Researcher: The target is an alphaproteobacterial phosphoribosyl 1,2-cyclic phosphate phosphodiesterase: MKITVLGCGSSGGVPLINGTWGNCNPNNPRNRRRRASILVENASRRILIDTSPDLRLQMLDASVDSLDAVLFTHDHADHCHGLDDLRAFAFHQGPIPAYMSEETQNCLAQRFGYALKSQSSATGLYRAILDDRIIDRKAFDVAGTAVRPFVQDHGLGQTTLGFRIGGFAYSTDLVDLPDASWKVLSNLDLWIVDCLQIKPHPTHSHLEKTLRWIEKIQPQKTILTHMNHSLDYDWLIRNCPEGVQPGYDGLTIDL

The starting 64-residue minibinder is: QRRPRRSAALLAAFRALLRLAAERRGEKAAQALEEFWEEYFDDDDDDDDYFEELLFDLQYFLNN

Predicted structure:
């Protein structure tokens, strides 16, 4: 199983489009961060997690020309606004299976109802982009790969989905985890986990909290994601414990 | 050095976000946000960038 970090930046990316690098050294290419997304390749199948606003270049740079499935963590713009570009894949292969919570489906239907198979007319000439499917907390099969969703607290009354695939788990856009979800995160080979900034935040984990979670779970390896412009790559390398590193765009891990 | 009190503009922006949080996410969310602000807001702290960036992120979050 091969995991590729397609993007590991915060909602505005690094740098922000106004040229703000914050604490990030602009001469280090690993500080240039696209919005958060990952690619999972297993048994010749390609599973994308989230359709970031950077999807086009993420797919081109990873040489991805087709997808077997998409998983959505939630419906915020930095996780779903790339979905229109998937029409190029859907034109040849038909609507792409897309898995999401009922809440995410409702929100996407309001903005992108034309793209969802559940919302499209059977007599229309325009094909849906996504074959949207509601998931709950039970494990399900994605093109021969077992996927286990788990609930995450995104703060202020919102939840997101994390995903476990074998010894790998992906946790973006969370400030905490409910007790049931901690049980899903035992015995990990790899955890890719949200670390927005050094200082506390009401909707994302911060460095000290994320490091406490890593000590609790004891994954074999941890990659930090969803990092804003306050978190310089080299500074994180020097300040993280062994087995923990910041992500960078294009980082690939074989499991 | 003695500092003036925190800008009324930052406090006004935060109160507008409390109203938006109550509208979009309910009163529990607004209360959680208020408790976060009271815990971490220090009007003797001149880290205006942290609080301005926080307000910017919350506006994004609550409108999505």
């Amino acid at each position: 199983m091969k995991i590729t970090v397609l993007g590991c930046g915060s909602s505005g990316g690094v740098p922000l489009i106004n040229g703000t690098w914050g604490n990030c050294n602009p001469n280090n290419p690993r500080n240039r961060r696209r919005r958060a997304s990952i690619l999972v390749e297993n048994a010749s199948r390609r599973i994308l997690i989230d359709t970031s606003p950077d999807l086009r270049l993420q797919m081109l740079d990873a040489s991805v020309d087709s997808l077997d499935a998409v998983l959505f963590t939630h419906d915020h713009a930095d996780h779903c606004h790339g979905l229109d570009d998937l029409r190029a894949f859907a034109f040849h292969q038909g609507p792409i299976p897309a898995y999401m919570s009922e809440e995410t489906q409702n929100c996407l239907a309001q903005r992108f109802g034309y793209a969802l198979k559940s919302q499209s007319s059977a007599t229309g000439l325009y094909r849906a982009i996504l074959d949207d499917r509601i998931i709950d907390r039970k494990a399900f099969d994605v093109a021969g790969t077992a996927v286990r969703p788990f609930v995450q607290d995104h703060g202020l009354g919102q939840t997101t989905l994390g995903f476990r695939i074998g010894g790998f788990a992906y946790s973006t856009d969370l400030v905490d985890l409910p007790d049931a979800s901690w049980k899903v995160l035992s015995n990990l080979d790899l955890w890719i986990v949200d670390c927005l900034q050094i200082k506390p935040h009401p909707t994302h984990s911060h460095l000290e909290k994320t490091l406490r979670w890593i000590e609790k779970i004891q994954p074999q390896k941890t990659i930090l994601t969803h990092m804003n412009h306050s978190l310089d790559y080299d500074w994180l390398i020097r300040n993280c414990p062994e087995g923990v590193q910041p992500g960078y765009d294009g980082l690939t891990i074989d499991l | 050095q003695r500092r003036p009190r925190r800008s009324a503009a930052l406090l006004a922006a935060f109160r507008a976000l409390l109203r938006l949080a109550a509208e979009r996410r309910g009163e529990k969310a607004a209360q959680a946000l208020e408790e976060f602000w009271e815990e971490y807001f220090d009007d003797d702290d001149d880290d205006d960038d942290y609080f301005e960036e926080l307000l910017f992120d919350l506006q994004y979050f609550l409108n999505n």

What is the site like?

Modeller: It is mostly loops, rich in histidine, with a nonpolar patch at Leu156, Pro200 and Pro202. The binder meets it mainly through its second and third helices. Every structure and outcome here is a computed prediction, not an assay result.

Researcher: Judge the binder carrying Leu11Arg, Ala29Ile and Asn64Gln: does predicted binding drop?

Modeller: No, it climbs, and this becomes the running best. Position 11 has no lasting target contact either way. Ile29 offers the target's Leu156 more nonpolar surface than alanine, which may help. Terminal Gln64 still rests against the target's His76 and hydrogen-bonds to its Ala77 backbone. No substitution can be credited alone.

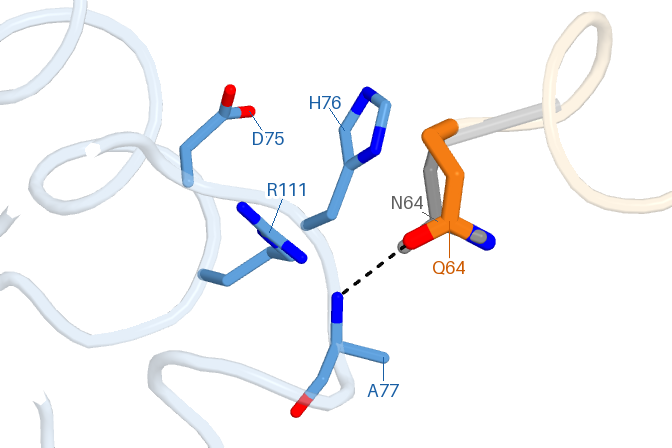
Asn64Gln near the target's His76 and Ala77, with the old side chain gray, the new orange and target residues blue. Here and below, any dashes link polar atoms that lie close in one sampled model; only those that persist from model to model count as bonds in the text.

Researcher: Should Leu33Trp with Gln64Asp bind worse than the running best?

Modeller: Yes, far worse, with no reliable placement predicted. Leu33, in the second helix, lies against the target's Leu156 and Pro202, where tryptophan may be too bulky. Aspartate at 64 also gives up an amide that can donate hydrogen bonds.

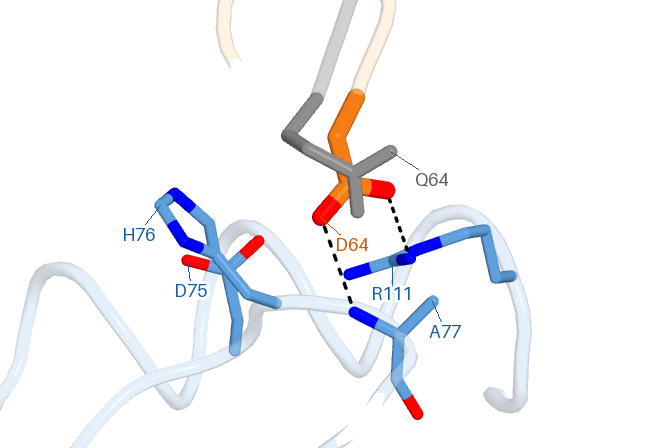
Gln64Asp near the target's Asp75, His76, Ala77 and Arg111.

Researcher: Where does the design with Leu54Trp, Tyr60His and Phe61Leu land relative to the running best?

Modeller: Far below it in the predictions, without a dependable pose. Along the third helix, Leu54 meets the target's His201 and Pro202, Tyr60 hydrogen-bonds to its Asp78, and Phe61 nestles among its His76, His154, Leu156, Gln158 and Thr203. Enlarging the first while shrinking the others probably spoils the fit.

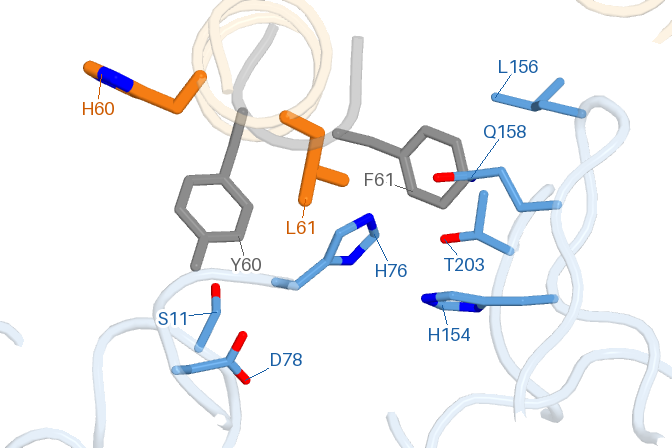
Phe61Leu and Tyr60His near the target's His76, Asp78, His154 and Leu156.

Researcher: Suppose Arg25Asn and Tyr60Thr were introduced. What would happen to binding?

Modeller: It would probably weaken greatly. Arg25 only grazes the target, and Asn25 loses that. Tyr60 lies against the target's Ser11 and Ala77 and bonds to both the backbone and side chain of its Asp78. Threonine has a hydroxyl but apparently lacks the reach, and keeps none of these contacts.

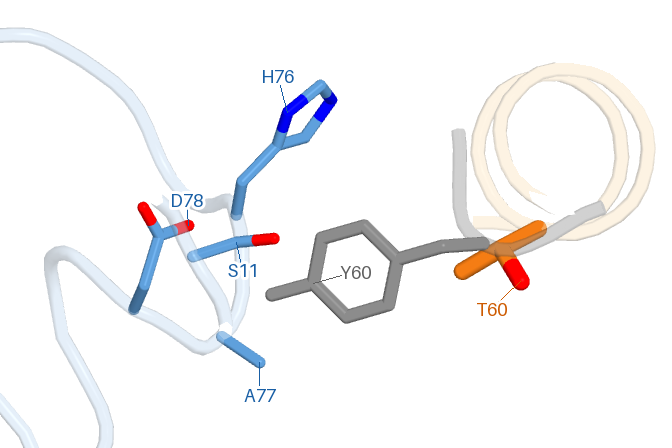
Tyr60Thr near the target's Ser11, Ala77 and Asp78.

Researcher: Is the combination of Asp47Trp, Tyr60Lys and Leu62Met deleterious?

Modeller: Yes, severely so in the prediction. Trp47, in a loop, touches the target's Lys199 but forfeits aspartate's salt bridge. Lys60 might seem suited to the target's Asp78, yet it only brushes Ser11, suggesting that positive charge cannot replace the phenol ring. Met62 loses a faint contact with the target's Leu156.

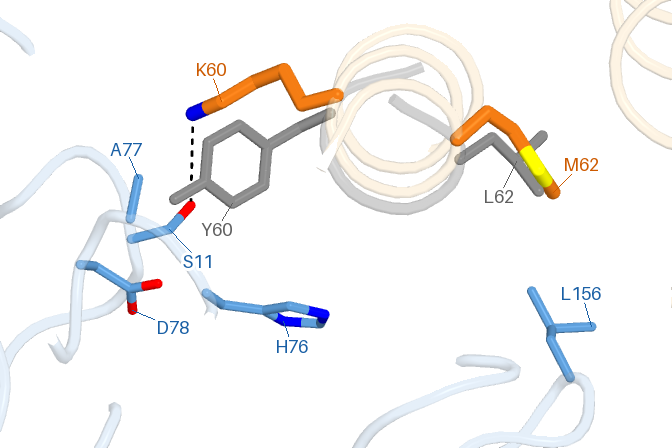
Tyr60Lys and Leu62Met near the target's Ser11, Asp78 and Leu156.

Researcher: Judge Ala32Glu with Glu53Asp: does modelled binding fall?

Modeller: No, it rises, making this the running best. Glu32 just reaches the target's Leu156, which alanine does not. Asp53, though shorter than glutamate, keeps the contact and hydrogen bond with the target's His229. Such small differences do not clearly explain the gain.

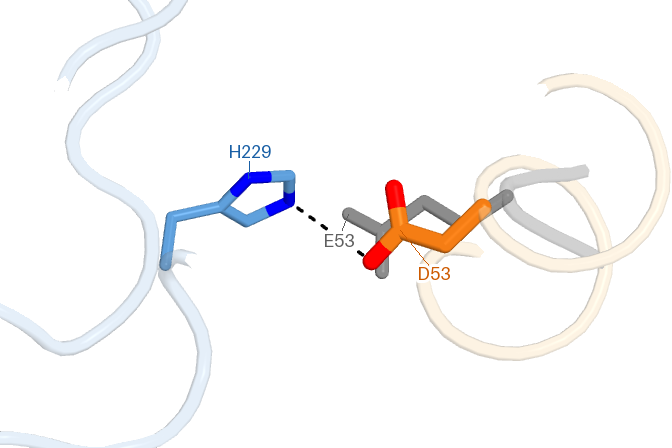
Glu53Asp beside the target's His229.

Researcher: In deciding what to keep, should we expect Arg25Met, Asp53Arg and Asp57Gln together to bind worse?

Modeller: Yes, much worse, and the predicted placement is unreliable. Arg25 is peripheral, but Asp53 and Asp57 hydrogen-bond to the target's His229 and His201. Carboxylates suit histidine, so losing both while adding a long cation may be the cause.

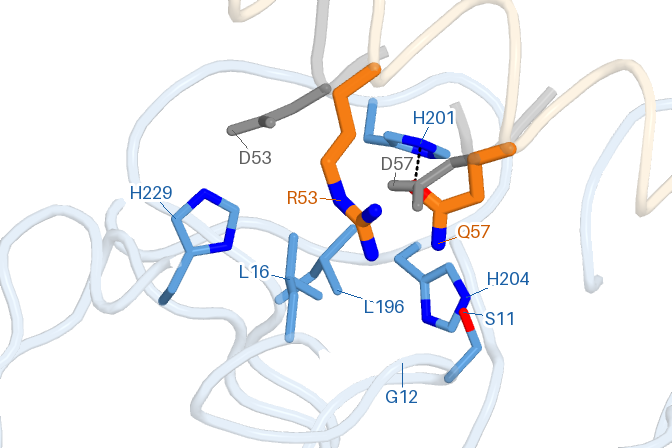
Asp57Gln and Asp53Arg near the target's His201, His204 and His229.

Researcher: Where do Ile29Ala, Phe61Tyr and Gln64Asn put the binder?

Modeller: Below the running best in predicted binding. Tyr61 keeps phenylalanine's neighbours and adds hydrogen bonds to the target's Gln158 and its His154 and Gly155 backbone. Ala29 and Asn64 retain their partners, while the binder's Tyr60 loses a bond to the target's Ala77 backbone. Burying a hydroxyl may be costly, or restoring the starting residues may undo the earlier gain. Extra hydrogen bonds do not guarantee improvement.

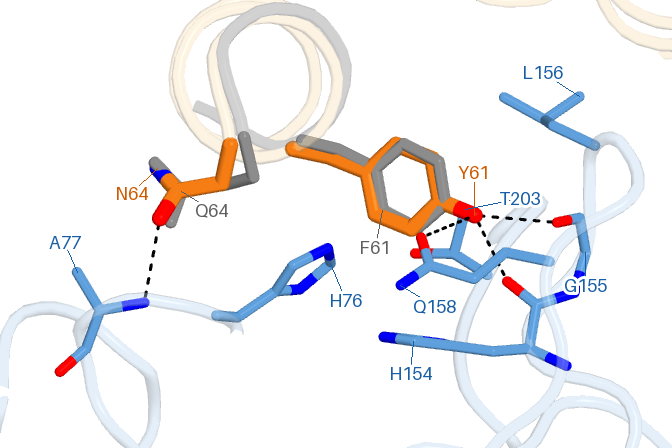
Phe61Tyr and Gln64Asn near the target's His76, Ala77, His154, Gly155 and Gln158.

Researcher: Suppose we introduce Pro4Ala and Leu10Ile. What happens?

Modeller: Probably little change in binding. Both first-helix positions lack lasting target contact before and after. The running best stays.

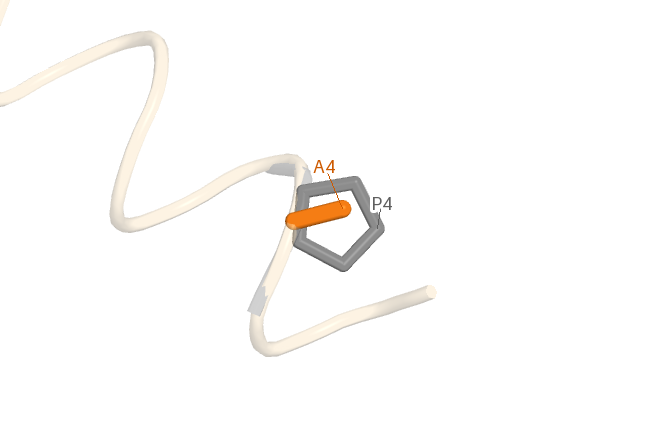
Pro4Ala, with no target residue close enough to draw.

Researcher: Are Leu33Val, Phe36Leu and Leu54Phe deleterious together?

Modeller: Yes, strongly, with no trustworthy complex predicted. Leu33 skims the target's Leu156 and Pro202, Phe36 covers its Pro200, His201 and Pro202, and Leu54 adjoins the same stretch. All remain hydrophobic, so shape probably matters. Aromatic rings sit well against proline, but moving one from 36 to 54 may leave a gap and a clash.

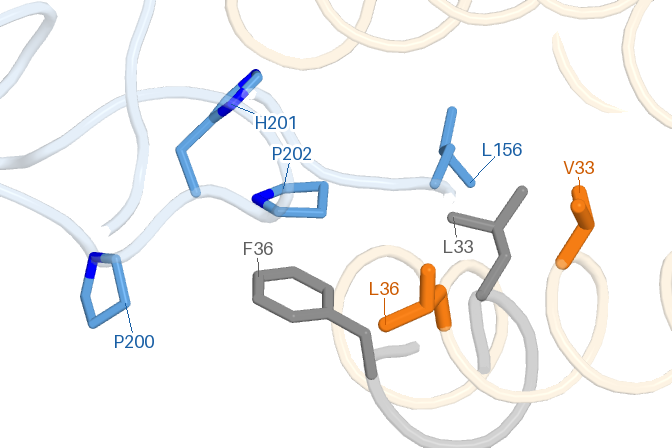
Phe36Leu and Leu33Val near the target's Leu156, Pro200, His201 and Pro202.

Researcher: Judge Pro4Ala with Ala12Arg: does predicted binding drop?

Modeller: No, it holds steady. Neither first-helix position engages the target, with old or new side chains. The running best is unchanged.

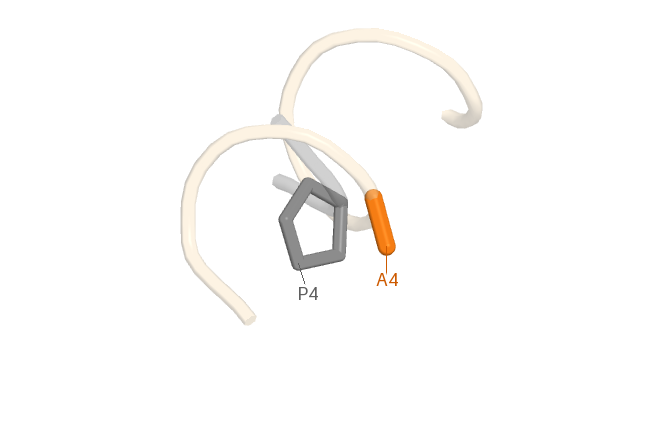
Pro4Ala, with no target residue within drawing range.

Researcher: Should a design with Gln31Arg, Phe36Trp and Asp45Leu bind worse?

Modeller: No, it is expected to bind about the same, and is not carried forward. Position 31 stays clear of the target. Trp36 covers the target's Pro200, His201 and Pro202 as phenylalanine does, suggesting room for a larger ring. Leu45 loses a salt bridge to the target's Lys199 at no evident net cost.

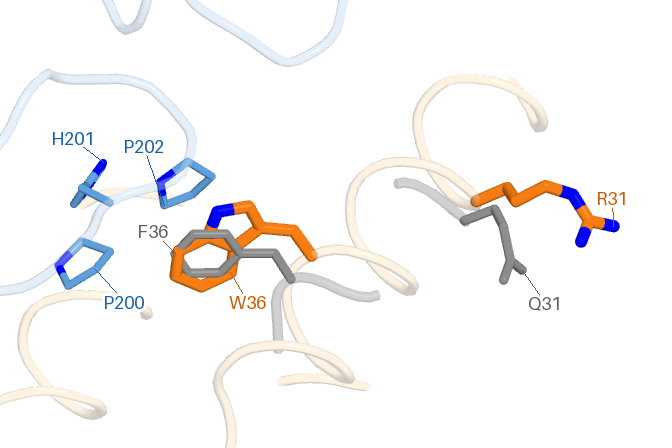
Phe36Trp and Gln31Arg, with the target's Pro200, His201 and Pro202.

Researcher: Where does the design with Leu17Ile, Tyr40Val and Asp53Val land?

Modeller: Above the running best in the predictions, and it takes over. Position 17 remains out of contact, and Val40 gives up tyrosine's contact with the target's Pro200. Val53 only skims the target's Gln197, Asn228 and His229, but the binder's Asp49 now supplies the hydrogen bond to His229. The binder's Leu33 and Leu58 also settle against the target's Pro202. That rearrangement may explain the gain, and position 53 evidently need not be acidic.

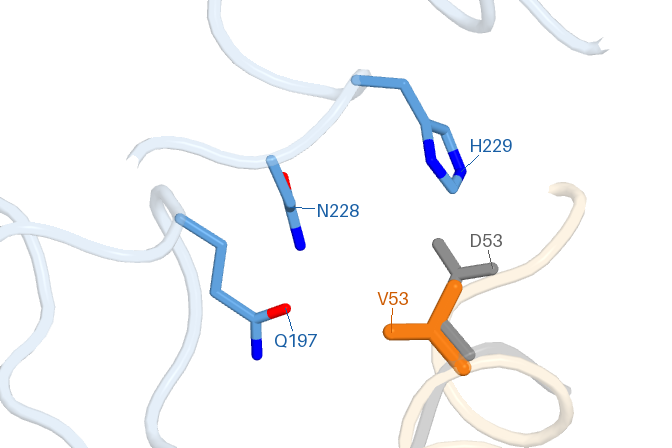
Asp53Val near the target's Gln197, Asn228 and His229.

Researcher: Suppose Pro4Ala and Asp48Leu were introduced. What would binding do?

Modeller: It would likely change little, leaving the running best in place. Neither position holds a target contact before or after. The binder's Asp49 loses its bond to the target's His229, so that bond appears dispensable.

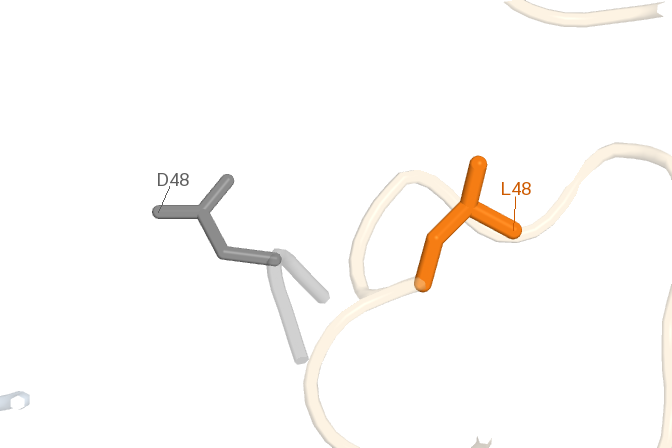
Asp48Leu, with the old binder laid onto the new pose and no target residue close enough to draw.

Researcher: Is combining Arg25Trp, Leu33Ile and Gln64Thr deleterious?

Modeller: Yes, predicted binding falls sharply. Trp25 loses arginine's hydrogen bond to the target's Leu156 backbone and merely grazes its Gln158. Ile33 keeps the target's Leu156 but misses its Pro202. Thr64 still touches the target's His76 but no longer bonds to its Ala77 backbone. These losses may add up.

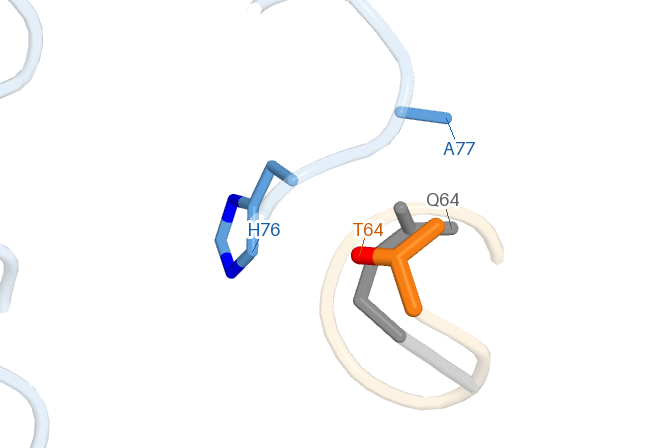
Gln64Thr near the target's His76 and Ala77.

Researcher: Which design is best overall?

Modeller: The one carrying Leu11Arg, Leu17Ile, Ala29Ile, Ala32Glu, Tyr40Val, Glu53Val and Asn64Gln. It is predicted to bind far better than the start, with a confidently modelled interface: QRRPRRSAALRAAFRAILRLAAERRGEKIAQELEEFWEEVFDDDDDDDDYFEVLLFDLQYFLNQ

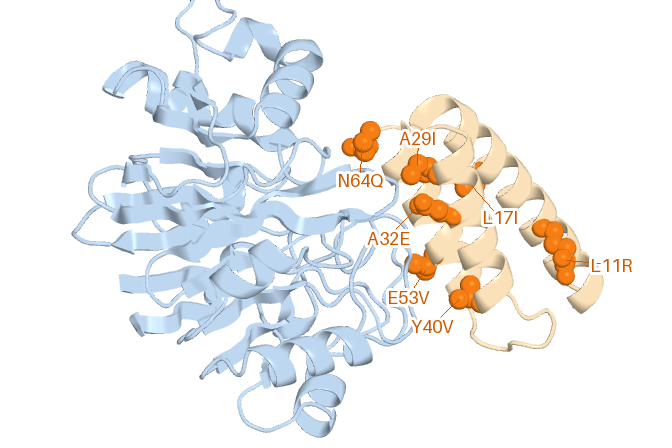
The final complex, with the target pale blue, the binder pale orange and side chains that differ from the start as orange spheres.

Researcher: What does this target want from a binder?

Modeller: The predictions favor tyrosine at binder position 60, reaching the target's Asp78, and phenylalanine at 61, between its His76, His154 and Leu156. Over the target's Leu156 and Pro200 to Pro202, they favor Ile29, leucines at 33 and 54, and an aromatic at 36. The favored polar contacts pair the binder's Asp57 with the target's His201, Asp47 with Lys199, and Arg25 and Gln64 with the target's backbone. Position 53 accepts an acid or valine, and the early first helix tolerates change.

They argue against replacing Tyr60 or Leu33, enlarging Leu54, shrinking the rings at 36 or 61, trading the acids at 53 and 57 for arginine and glutamine, or losing the amide at 64. These substitutions come in groups, so each individual warning is an inference.